The starting design is an antibody Fv that sits mainly against loops of a carboxypeptidase regulatory-like domain-containing protein from Pirellulaceae.

Target: MRLPVQTALSLAFATVFICLTGCSGETMVPVTGVVTLDGKPVSGLEVNFEPTGDVADRATATGYTQEDGSFSLVYPGYKQGAPVGEYIVRIAGAESLDDGTKVRVPAKYNTESELKETVTSSDKEFTFDLESK

Starting design: VH: QITLKESGPTLVKPTQTLTLTCTFSGFSLTTPGRQVSWIRQPPGKALEWLASILLTNKKFYNPSLKSRLTVTKDTSKNQVVLTMTNMDPVDTATYYCARMDEGALGYWGQGTLVTVSS VL: DIQMTQSPSSLSTSVGDRVTITCRASQDIYKFLAWYQQKPGKAPKLLIYDASSLQSGVASRFSGSGSGTDFTFTISSLQPEDVATYFCQQAYSNLMTFGQGTKLEIK

Co-folded model of the target and the binder:
Amino acid sequence: MRLPVQTALSLAFATVFICLTGCSGETMVPVTGVVTLDGKPVSGLEVNFEPTGDVADRATATGYTQEDGSFSLVYPGYKQGAPVGEYIVRIAGAESLDDGTKVRVPAKYNTESELKETVTSSDKEFTFDLESK
Amino acid sequence: QITLKESGPTLVKPTQTLTLTCTFSGFSLTTPGRQVSWIRQPPGKALEWLASILLTNKKFYNPSLKSRLTVTKDTSKNQVVLTMTNMDPVDTATYYCARMDEGALGYWGQGTLVTVSS
Amino acid sequence: DIQMTQSPSSLSTSVGDRVTITCRASQDIYKFLAWYQQKPGKAPKLLIYDASSLQSGVASRFSGSGSGTDFTFTISSLQPEDVATYFCQQAYSNLMTFGQGTKLEIK
């Protein structure tokens, strides 16, 4: 939006493509999702999409869950979304202690994550139904 | 149309707590990735980032000042509030709020000079 | 903590000259670097983001280049209204840091 390369100026009716990394090559897409733990939404979780494979020039995108469990990824440089590609997803627990309750996310979703996702222009919304056990 | 304006005391005594309010218009904190940041600049010196607050209420603080800083928001009033405890003459600076967009801090308030007089 | 080292600290040159300012990051920040102009008594103004992308409404004589740790800001032909302090800022981390600034004057 900052460069008049047509985003807000092109409004909802523009067919102009925005080349975020690929005026040097890479395609960025908005990425959203929802996290539940034992069927309930959890706010304040940190969701990290870490690139896999040859990652020398790609960075991790990060989102934080809202009250309804929803998140949107933000990329370094304060950009929304993430590049198209392969990721391992790590979800870190919330550390809010307002009522003395901590939310723990099992290691199989974080430090030992088995969550693998592929971001494409069509596959950019993800649901993570986590279990505390 | 997008504006930010800092308000609060311009003179503070050593050890007092500074509270500054950033009031903004022409946008809300409902867009993902958008955040408001506080930056200060001592006269004739470099800019120093203090704190940022996101739509999700996630907060980031300058590690060297973290114990003295609190940032909060009131989205119904379009306000972000910075509190800095235990003020000292070395904290004399112009304090800015700014909106962070994709890529950088594109919109800045005019700044307010806060003098900490010993 | 990402340190930004900017060079030179001051520069005096003539109208029409090419001006070059450099900024070095203490670690890889990819292309996530911004350049700002600040005139006395005024708030900073964003000129360049993502190392080389020109902000809307900014004159084309301003440009930026680089990636990784080494970045360059250029004014192709200095104008009288370009007298200001210029500084870089890494936008890679949410813990922002700024270069110390380069004061640009006309001799």
């Amino acid at each position: 939006m900052r460069l008049p390369v047509q985003t807000a100026l092109s409004l909802a009716f523009a067919t102009v493509f925005i080349c975020l990394t690929g005026c040097s090559g890479e395609t960025m897409v908005p990425v959203t999702g929802v996290v539940t733990l034992d069927g309930k939404p959890v706010s304040g979780l940190e969701v990290n999409f870490e690139p896999t494979g040859d990652v020398a020039d790609r960075a991790t995108a990060t989102g934080y869950t809202q009250e309804d469990g929803s998140f949107s990824l933000v990329y370094p440089g304060y950009k929304q979304g993430a590049p198209v590609g392969e990721y391992i997803v790590r979800i870190a627990g919330a550390e809010s202690l307002d009522d003395g309750t901590k939310v723990r996310v099992p290691a199989k979703y974080n430090t030992e994550s088995e969550l693998k996702e592929t971001v494409t222009s069509s596959d950019k919304e993800f649901t993570f139904d986590l279990e505390s056990k | 149309q997008i504006t930010l304006k800092e308000s609060g005391p311009t003179l503070v005594k050593p050890t007092q707590t500074l509270t500054l309010t950033c009031t903004f218009s022409g946008f809300s904190l409902t867009t993902p990735g958008r955040q408001v940041s506080w930056i200060r600049q001592p006269p004739g010196k470099a800019l120093e980032w203090l704190a940022s607050i996101l739509l999700t209420n996630k907060k980031f603080y300058n590690p060297s000042l973290k114990s003295r800083l609190t940032v909060t928001k009131d989205t119904s009033k379009n306000q972000v509030v910075l509190t800095m405890t235990n003020m000292d003459p070395v904290d004399t600076a112009t304090y800015y709020c700014a909106r962070m967009d994709e890529g950088a801090l594109g919109y800045w308030g005019q700044g307010t000079l806060v003098t900490v007089s010993s | 903590d990402i340190q930004m080292t900017q060079s030179p600290s001051s520069l005096s040159t003539s109208v029409g000259d090419r001006v070059t300012i450099t900024c070095r990051a203490s670690q890889d920040i990819y292309k996530f670097l911004a350049w700002y102009q600040q005139k006395p008594g005024k708030a900073p103004k964003l000129l360049i983001y993502d190392a080389s992308s020109l902000q809307s409404g900014v004159a084309s004589r301003f440009s930026g280049s680089g990636s990784g740790t080494d970045f360059t800001f250029t004014i192709s032909s200095l104008q009288p209204e370009d007298v200001a302090t210029y500084f870089c800022q890494q936008a890679y981390s949410n813990l922002m840091t700024f270069g110390q600034g380069t004061k640009l004057e006309i001799k």

All structures and binding outcomes here are predictions, with no measurements behind them. Numbering runs sequentially along each chain, and binder residues are marked VH or VL.

VH Gly103 and VL Ala91 make backbone-to-backbone hydrogen bonds with target Gly77, while VH Met100 and VL Ala91 rest against target Tyr78. VL Phe32 covers target Tyr75, Pro76 and Gly77, and VL Asp50 forms a salt bridge with target Lys79. Away from this loop, VL Tyr30 meets target Asp57, and CDR-H2 leans on target Tyr64, a strand residue.

With VH p.Asp101Leu, in CDR-H3, computed binding goes down. The aspartate has no steady contact with the target, yet the leucine variant cannot be placed with confidence. No lost contact explains this, though a polar side chain may help the loop keep its shape. The starting design remains the current lead.

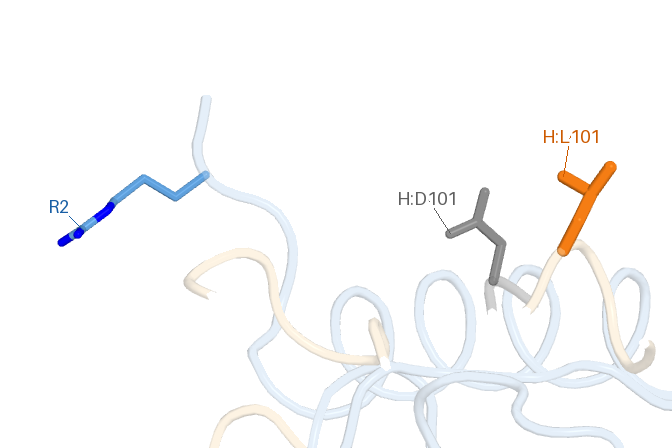
VH p.Asp101Leu near target Arg2, with the old side chain in gray, the new one in orange and the target in blue. Here and below, any dashes link polar atoms that lie close in one sampled model; the description keeps to bonds found in a majority of the models.

VH p.Ala104Leu sends computed binding sharply down. This CDR-H3 alanine also lacks a steady target contact, and the variant has no reliable pose. The position adjoins VH Gly103, so extra bulk may disturb the backbone's close approach to target Gly77.

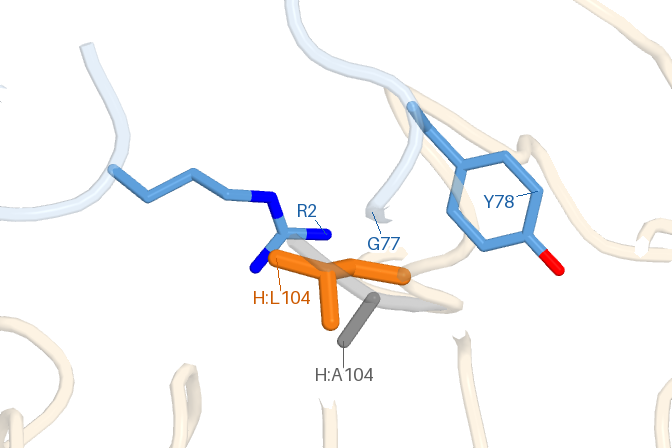
VH p.Ala104Leu laid onto the earlier design's pose, with target Arg2, Gly77 and Tyr78.

For VL p.Tyr30Leu, in CDR-L1, computed binding goes up by a large margin. Both side chains lie against target Asp57, so the contacts alone do not explain the gain. A compact aliphatic group may fit beside this target loop more easily than a broad phenol ring. This variant becomes the current lead.

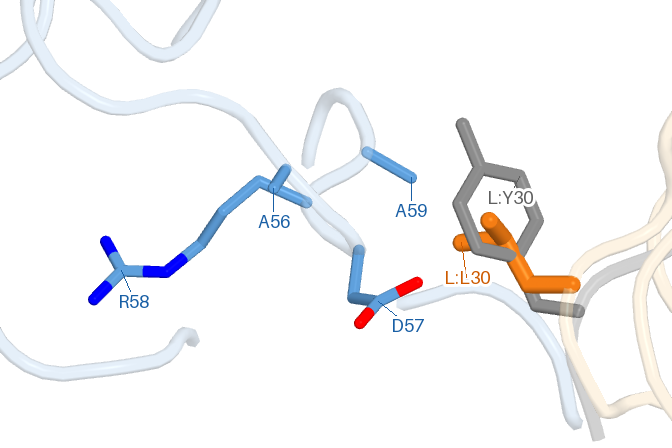
VL p.Tyr30Leu beside target Ala56, Asp57, Arg58 and Ala59.

The swap VL p.Phe32Gln brings computed binding far down. The CDR-L1 phenylalanine spreads across target Tyr75, Pro76 and Gly77, whereas the glutamine variant finds no dependable placement. Aromatic faces pack well against proline rings and peptide backbone, and a flexible polar amide is probably a poor substitute.

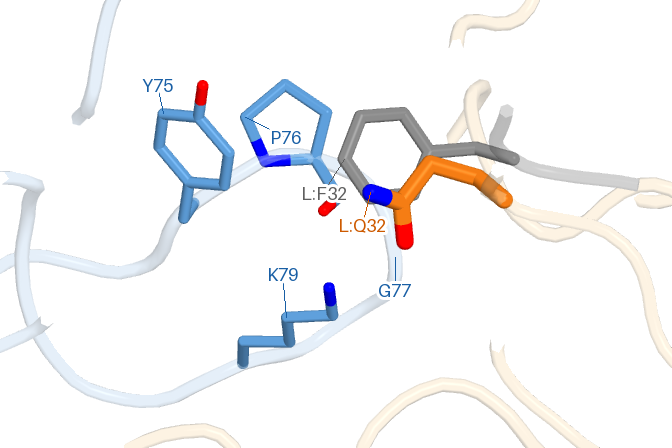
VL p.Phe32Gln with target Tyr75, Pro76, Gly77 and Lys79.

In VL p.Leu30Trp/p.Phe32Met/p.Ala91Tyr, computed binding goes down steeply. The original residues contact target Asp57 and the stretch from Tyr75 to Tyr78, and after the swaps the pose is uncertain. Two large rings arrive and another disappears, so crowding and lost packing are both plausible. No single swap can take the blame.

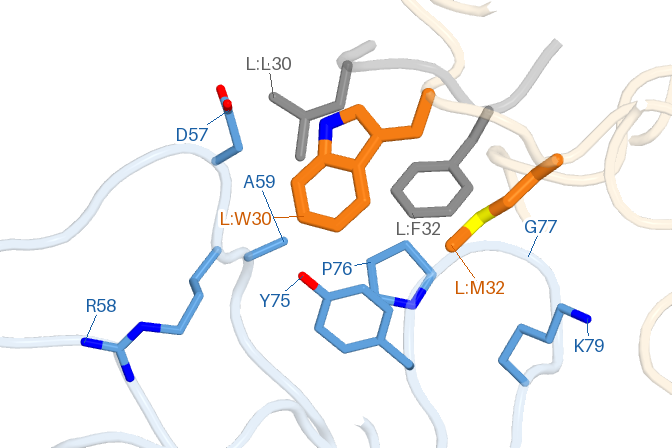
VL p.Leu30Trp/p.Phe32Met with target Asp57 to Ala59, Tyr75 to Gly77, and Lys79.

VH p.Met100Phe, in CDR-H3, takes computed binding down. Phenylalanine lies against target Tyr78 as methionine does. VL Leu30 gains contact with target Ala59, while VL Ser93 loses its backbone hydrogen bond to target Tyr78. The broad, rigid ring may fit beside the tyrosine less comfortably than a slimmer side chain.

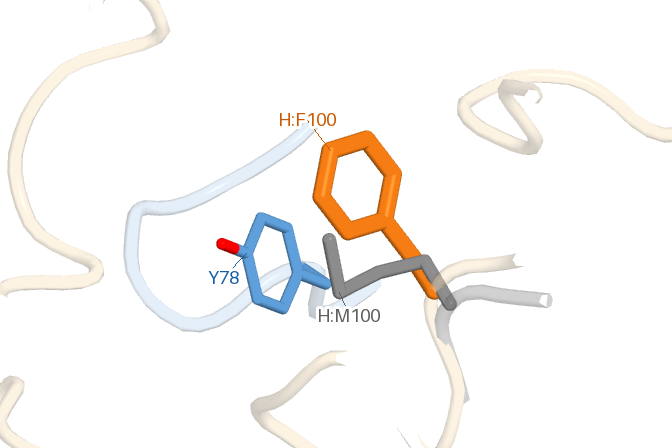
VH p.Met100Phe next to target Tyr78.

With VL p.Met96Trp, in CDR-L3, computed binding goes down a long way. Methionine only grazes target Tyr78, and tryptophan makes fuller contact, but the hydrogen bond between VL Ser93 and that tyrosine disappears. More contact need not mean a better fit: the indole may take up room that the target loop needs.

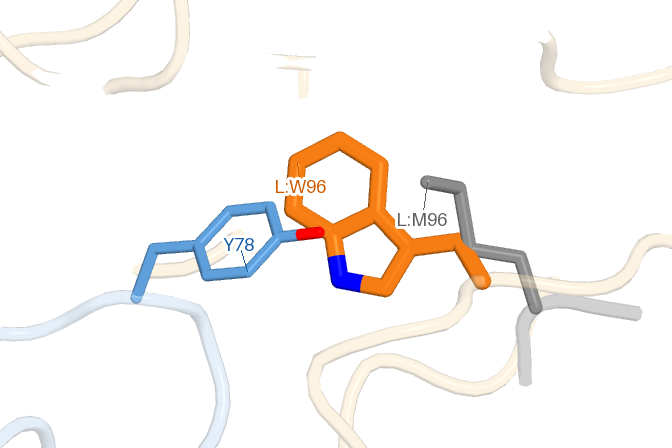
VL p.Met96Trp next to target Tyr78.

The variant VH p.Pro32Gly/p.Gly33Ser/p.Asp101Phe drives computed binding sharply down. In the current lead, VH Pro32 rests on target Ser72 and Gln80, VH Gly33 brushes target Val74 and Tyr78, and VH Asp101 just reaches that tyrosine. The variant yields no trustworthy pose. A looser CDR-H1 or a bulkier CDR-H3 could be responsible, but the effects cannot be separated.

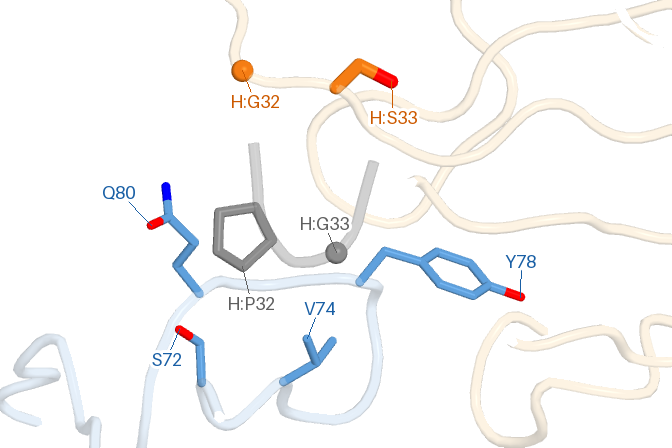
VH p.Pro32Gly/p.Gly33Ser laid onto the earlier design's pose, with target Ser72, Val74, Tyr78 and Gln80.

After VL p.Phe32Arg, computed binding is far down. The ring that covers target Tyr75 to Gly77 is gone, and the complex cannot be modelled with confidence. Arginine would also bring a positive charge near target Lys79. Since neutral glutamine fares badly too, loss of the aromatic face is the likelier common cause.

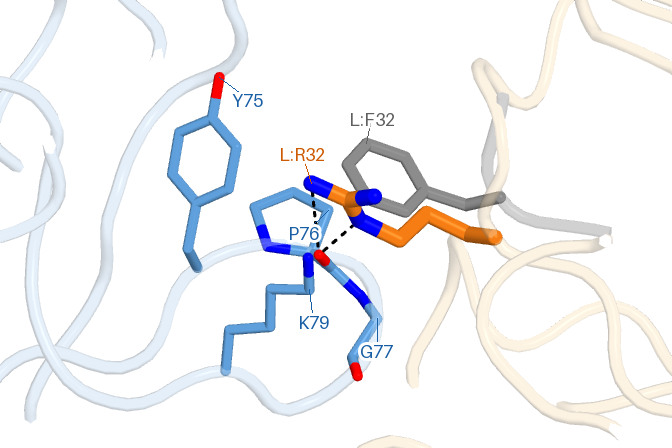
VL p.Phe32Arg with target Tyr75, Pro76, Gly77 and Lys79.

VH p.Met100Leu leaves computed binding essentially unchanged. Leucine keeps the contact with target Tyr78, although VH Pro32 no longer rests on target Ser72. These two nonpolar side chains are similar in size and seem to serve about equally well. The current lead keeps methionine.

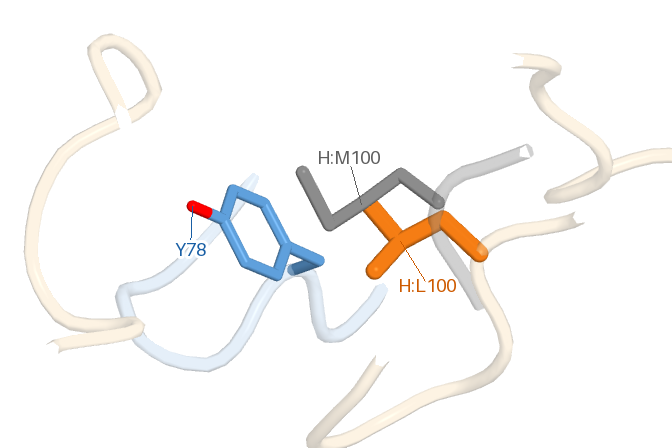
VH p.Met100Leu beside target Tyr78.

With VL p.Ser93Tyr, in CDR-L3, computed binding goes down. Serine takes part in a backbone hydrogen bond with target Tyr78, while its replacement only skims that residue. The larger ring appears to give up a polar contact without adding useful packing in return.

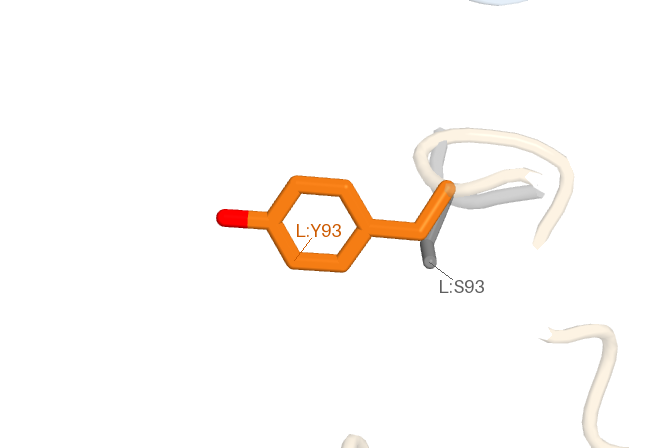
VL p.Ser93Tyr, with no target residue close enough to be drawn.

VH p.Met100Pro moves computed binding up. Proline still sits against target Tyr78, VL Gln89 gains a hydrogen bond to that tyrosine, and VL Leu30 reaches target Ala59. The VL Ser93 hydrogen bond is lost here too, so its loss alone is unlikely to explain the earlier declines. Compact proline may steady CDR-H3 and leave the tyrosine room to settle, which fits the level result for leucine and the drop for phenylalanine. This variant is now the current lead.

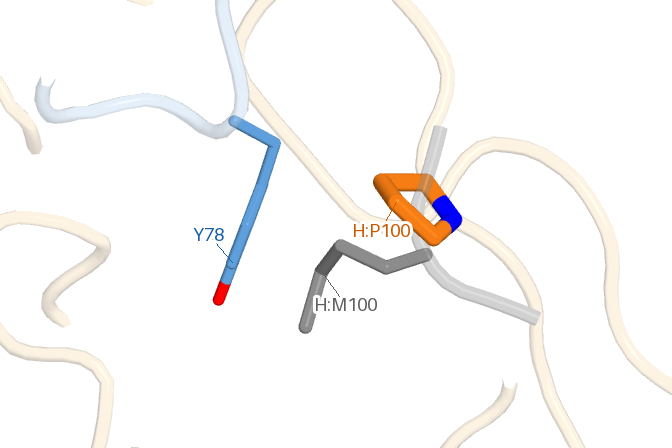
VH p.Met100Pro beside target Tyr78.

For VH p.Ala104Arg, computed binding goes down heavily. Alanine now lightly touches target Gly77 and Tyr78, and the arginine variant has no convincing placement. Leucine and arginine differ in charge but both cause large losses here, which suggests a shortage of space.

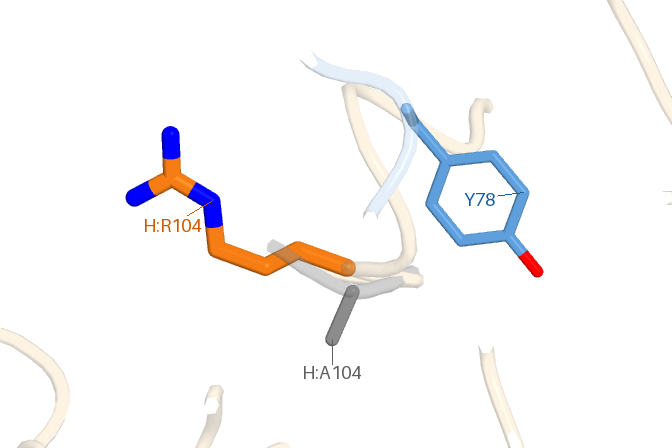
VH p.Ala104Arg laid onto the earlier design's pose, with target Tyr78.

In VH p.Gly33Ala/p.Leu55Trp/p.Ala104Gly, computed binding goes up. VH Ala33 presses against target Gln80, which glycine only brushes. In CDR-H2, VH Trp55 reaches the nonpolar target Val74, whereas leucine has no steady contact. VH Gly104 keeps a faint touch on target Tyr78 but not on Gly77. The added packing plausibly helps, though no swap is tested alone. All three are carried into the current lead.

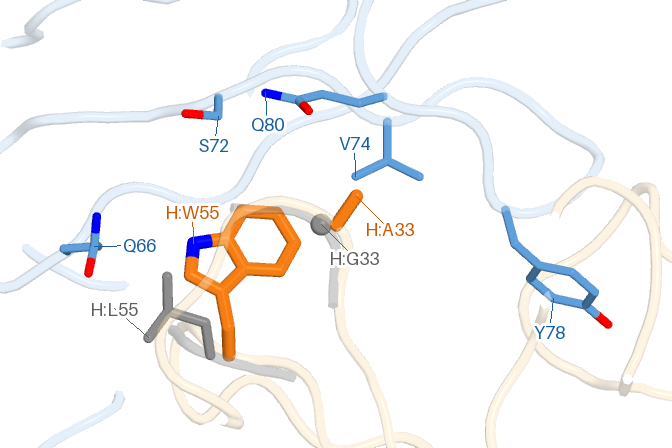
VH p.Gly33Ala/p.Leu55Trp with target Gln66, Ser72, Val74, Tyr78 and Gln80.

With VL p.Ala91Gly, in CDR-L3, computed binding holds about level. The backbone hydrogen bond with target Gly77 needs no side chain and survives. Alanine's packing against target Tyr78 is lost, but VH Gln35 gains contact with that residue and may compensate. The current lead retains alanine.

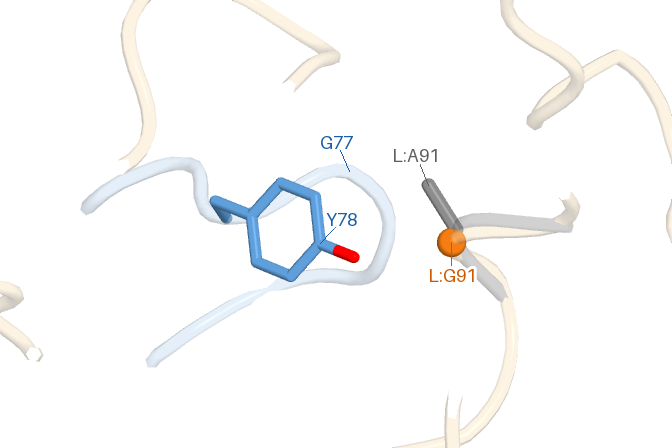
VL p.Ala91Gly with target Gly77 and Tyr78.

The best design overall combines VL p.Tyr30Leu with VH p.Gly33Ala/p.Leu55Trp/p.Met100Pro/p.Ala104Gly. Its computed binding is far above that of the starting design, and its interface is predicted with confidence.

Final design: VH: QITLKESGPTLVKPTQTLTLTCTFSGFSLTTPARQVSWIRQPPGKALEWLASILWTNKKFYNPSLKSRLTVTKDTSKNQVVLTMTNMDPVDTATYYCARPDEGGLGYWGQGTLVTVSS VL: DIQMTQSPSSLSTSVGDRVTITCRASQDILKFLAWYQQKPGKAPKLLIYDASSLQSGVASRFSGSGSGTDFTFTISSLQPEDVATYFCQQAYSNLMTFGQGTKLEIK

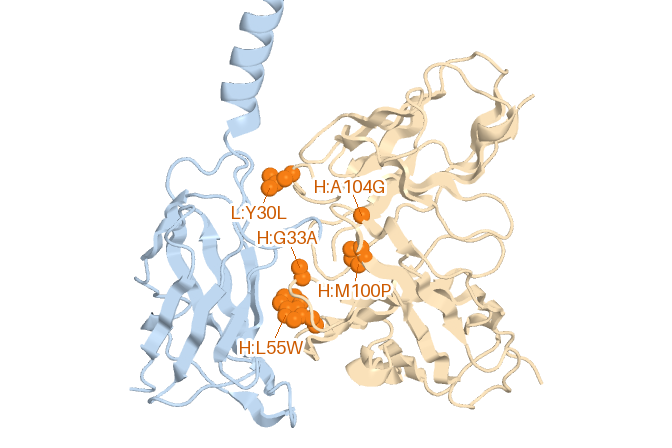
The whole final complex, with the target in pale blue, the binder in pale orange and the side chains that differ from the start as orange spheres.

The predictions favor a binder that fits closely around the target loop from Val74 to Gln80. VH Gly103 and VL Ala91 hold target Gly77 through their backbones, and VL Asp50 pairs with target Lys79. An aromatic face is favored at VL position 32, lying over target Tyr75 and Pro76, with VL Tyr92 also against that proline. Target Tyr78 is best served by modestly sized nonpolar neighbors, namely VH Pro100, VL Met96 and VL Ala91, where glycine does about as well. VL Gln89 supplies it with a hydrogen bond.

Around this core, the predictions prefer leucine to tyrosine at VL position 30, against target Asp57 to Ala59. VH Ala33 on target Gln80 and VH Trp55 on target Val74 are favored as a set with VH Gly104. On the target's strands, Tyr64 is covered by VH Leu54, Lys58 and Phe60, and Gln66 by VH Thr56, although no variant tests these binder positions.

The changes to avoid, judging by computed binding, are polar or charged replacements for VL Phe32, long side chains at VH position 104, and aromatic rings at VH position 100 or VL positions 93 and 96. Hydrophobic replacement of VH Asp101 also looks unfavorable, even though that residue makes little contact with the target.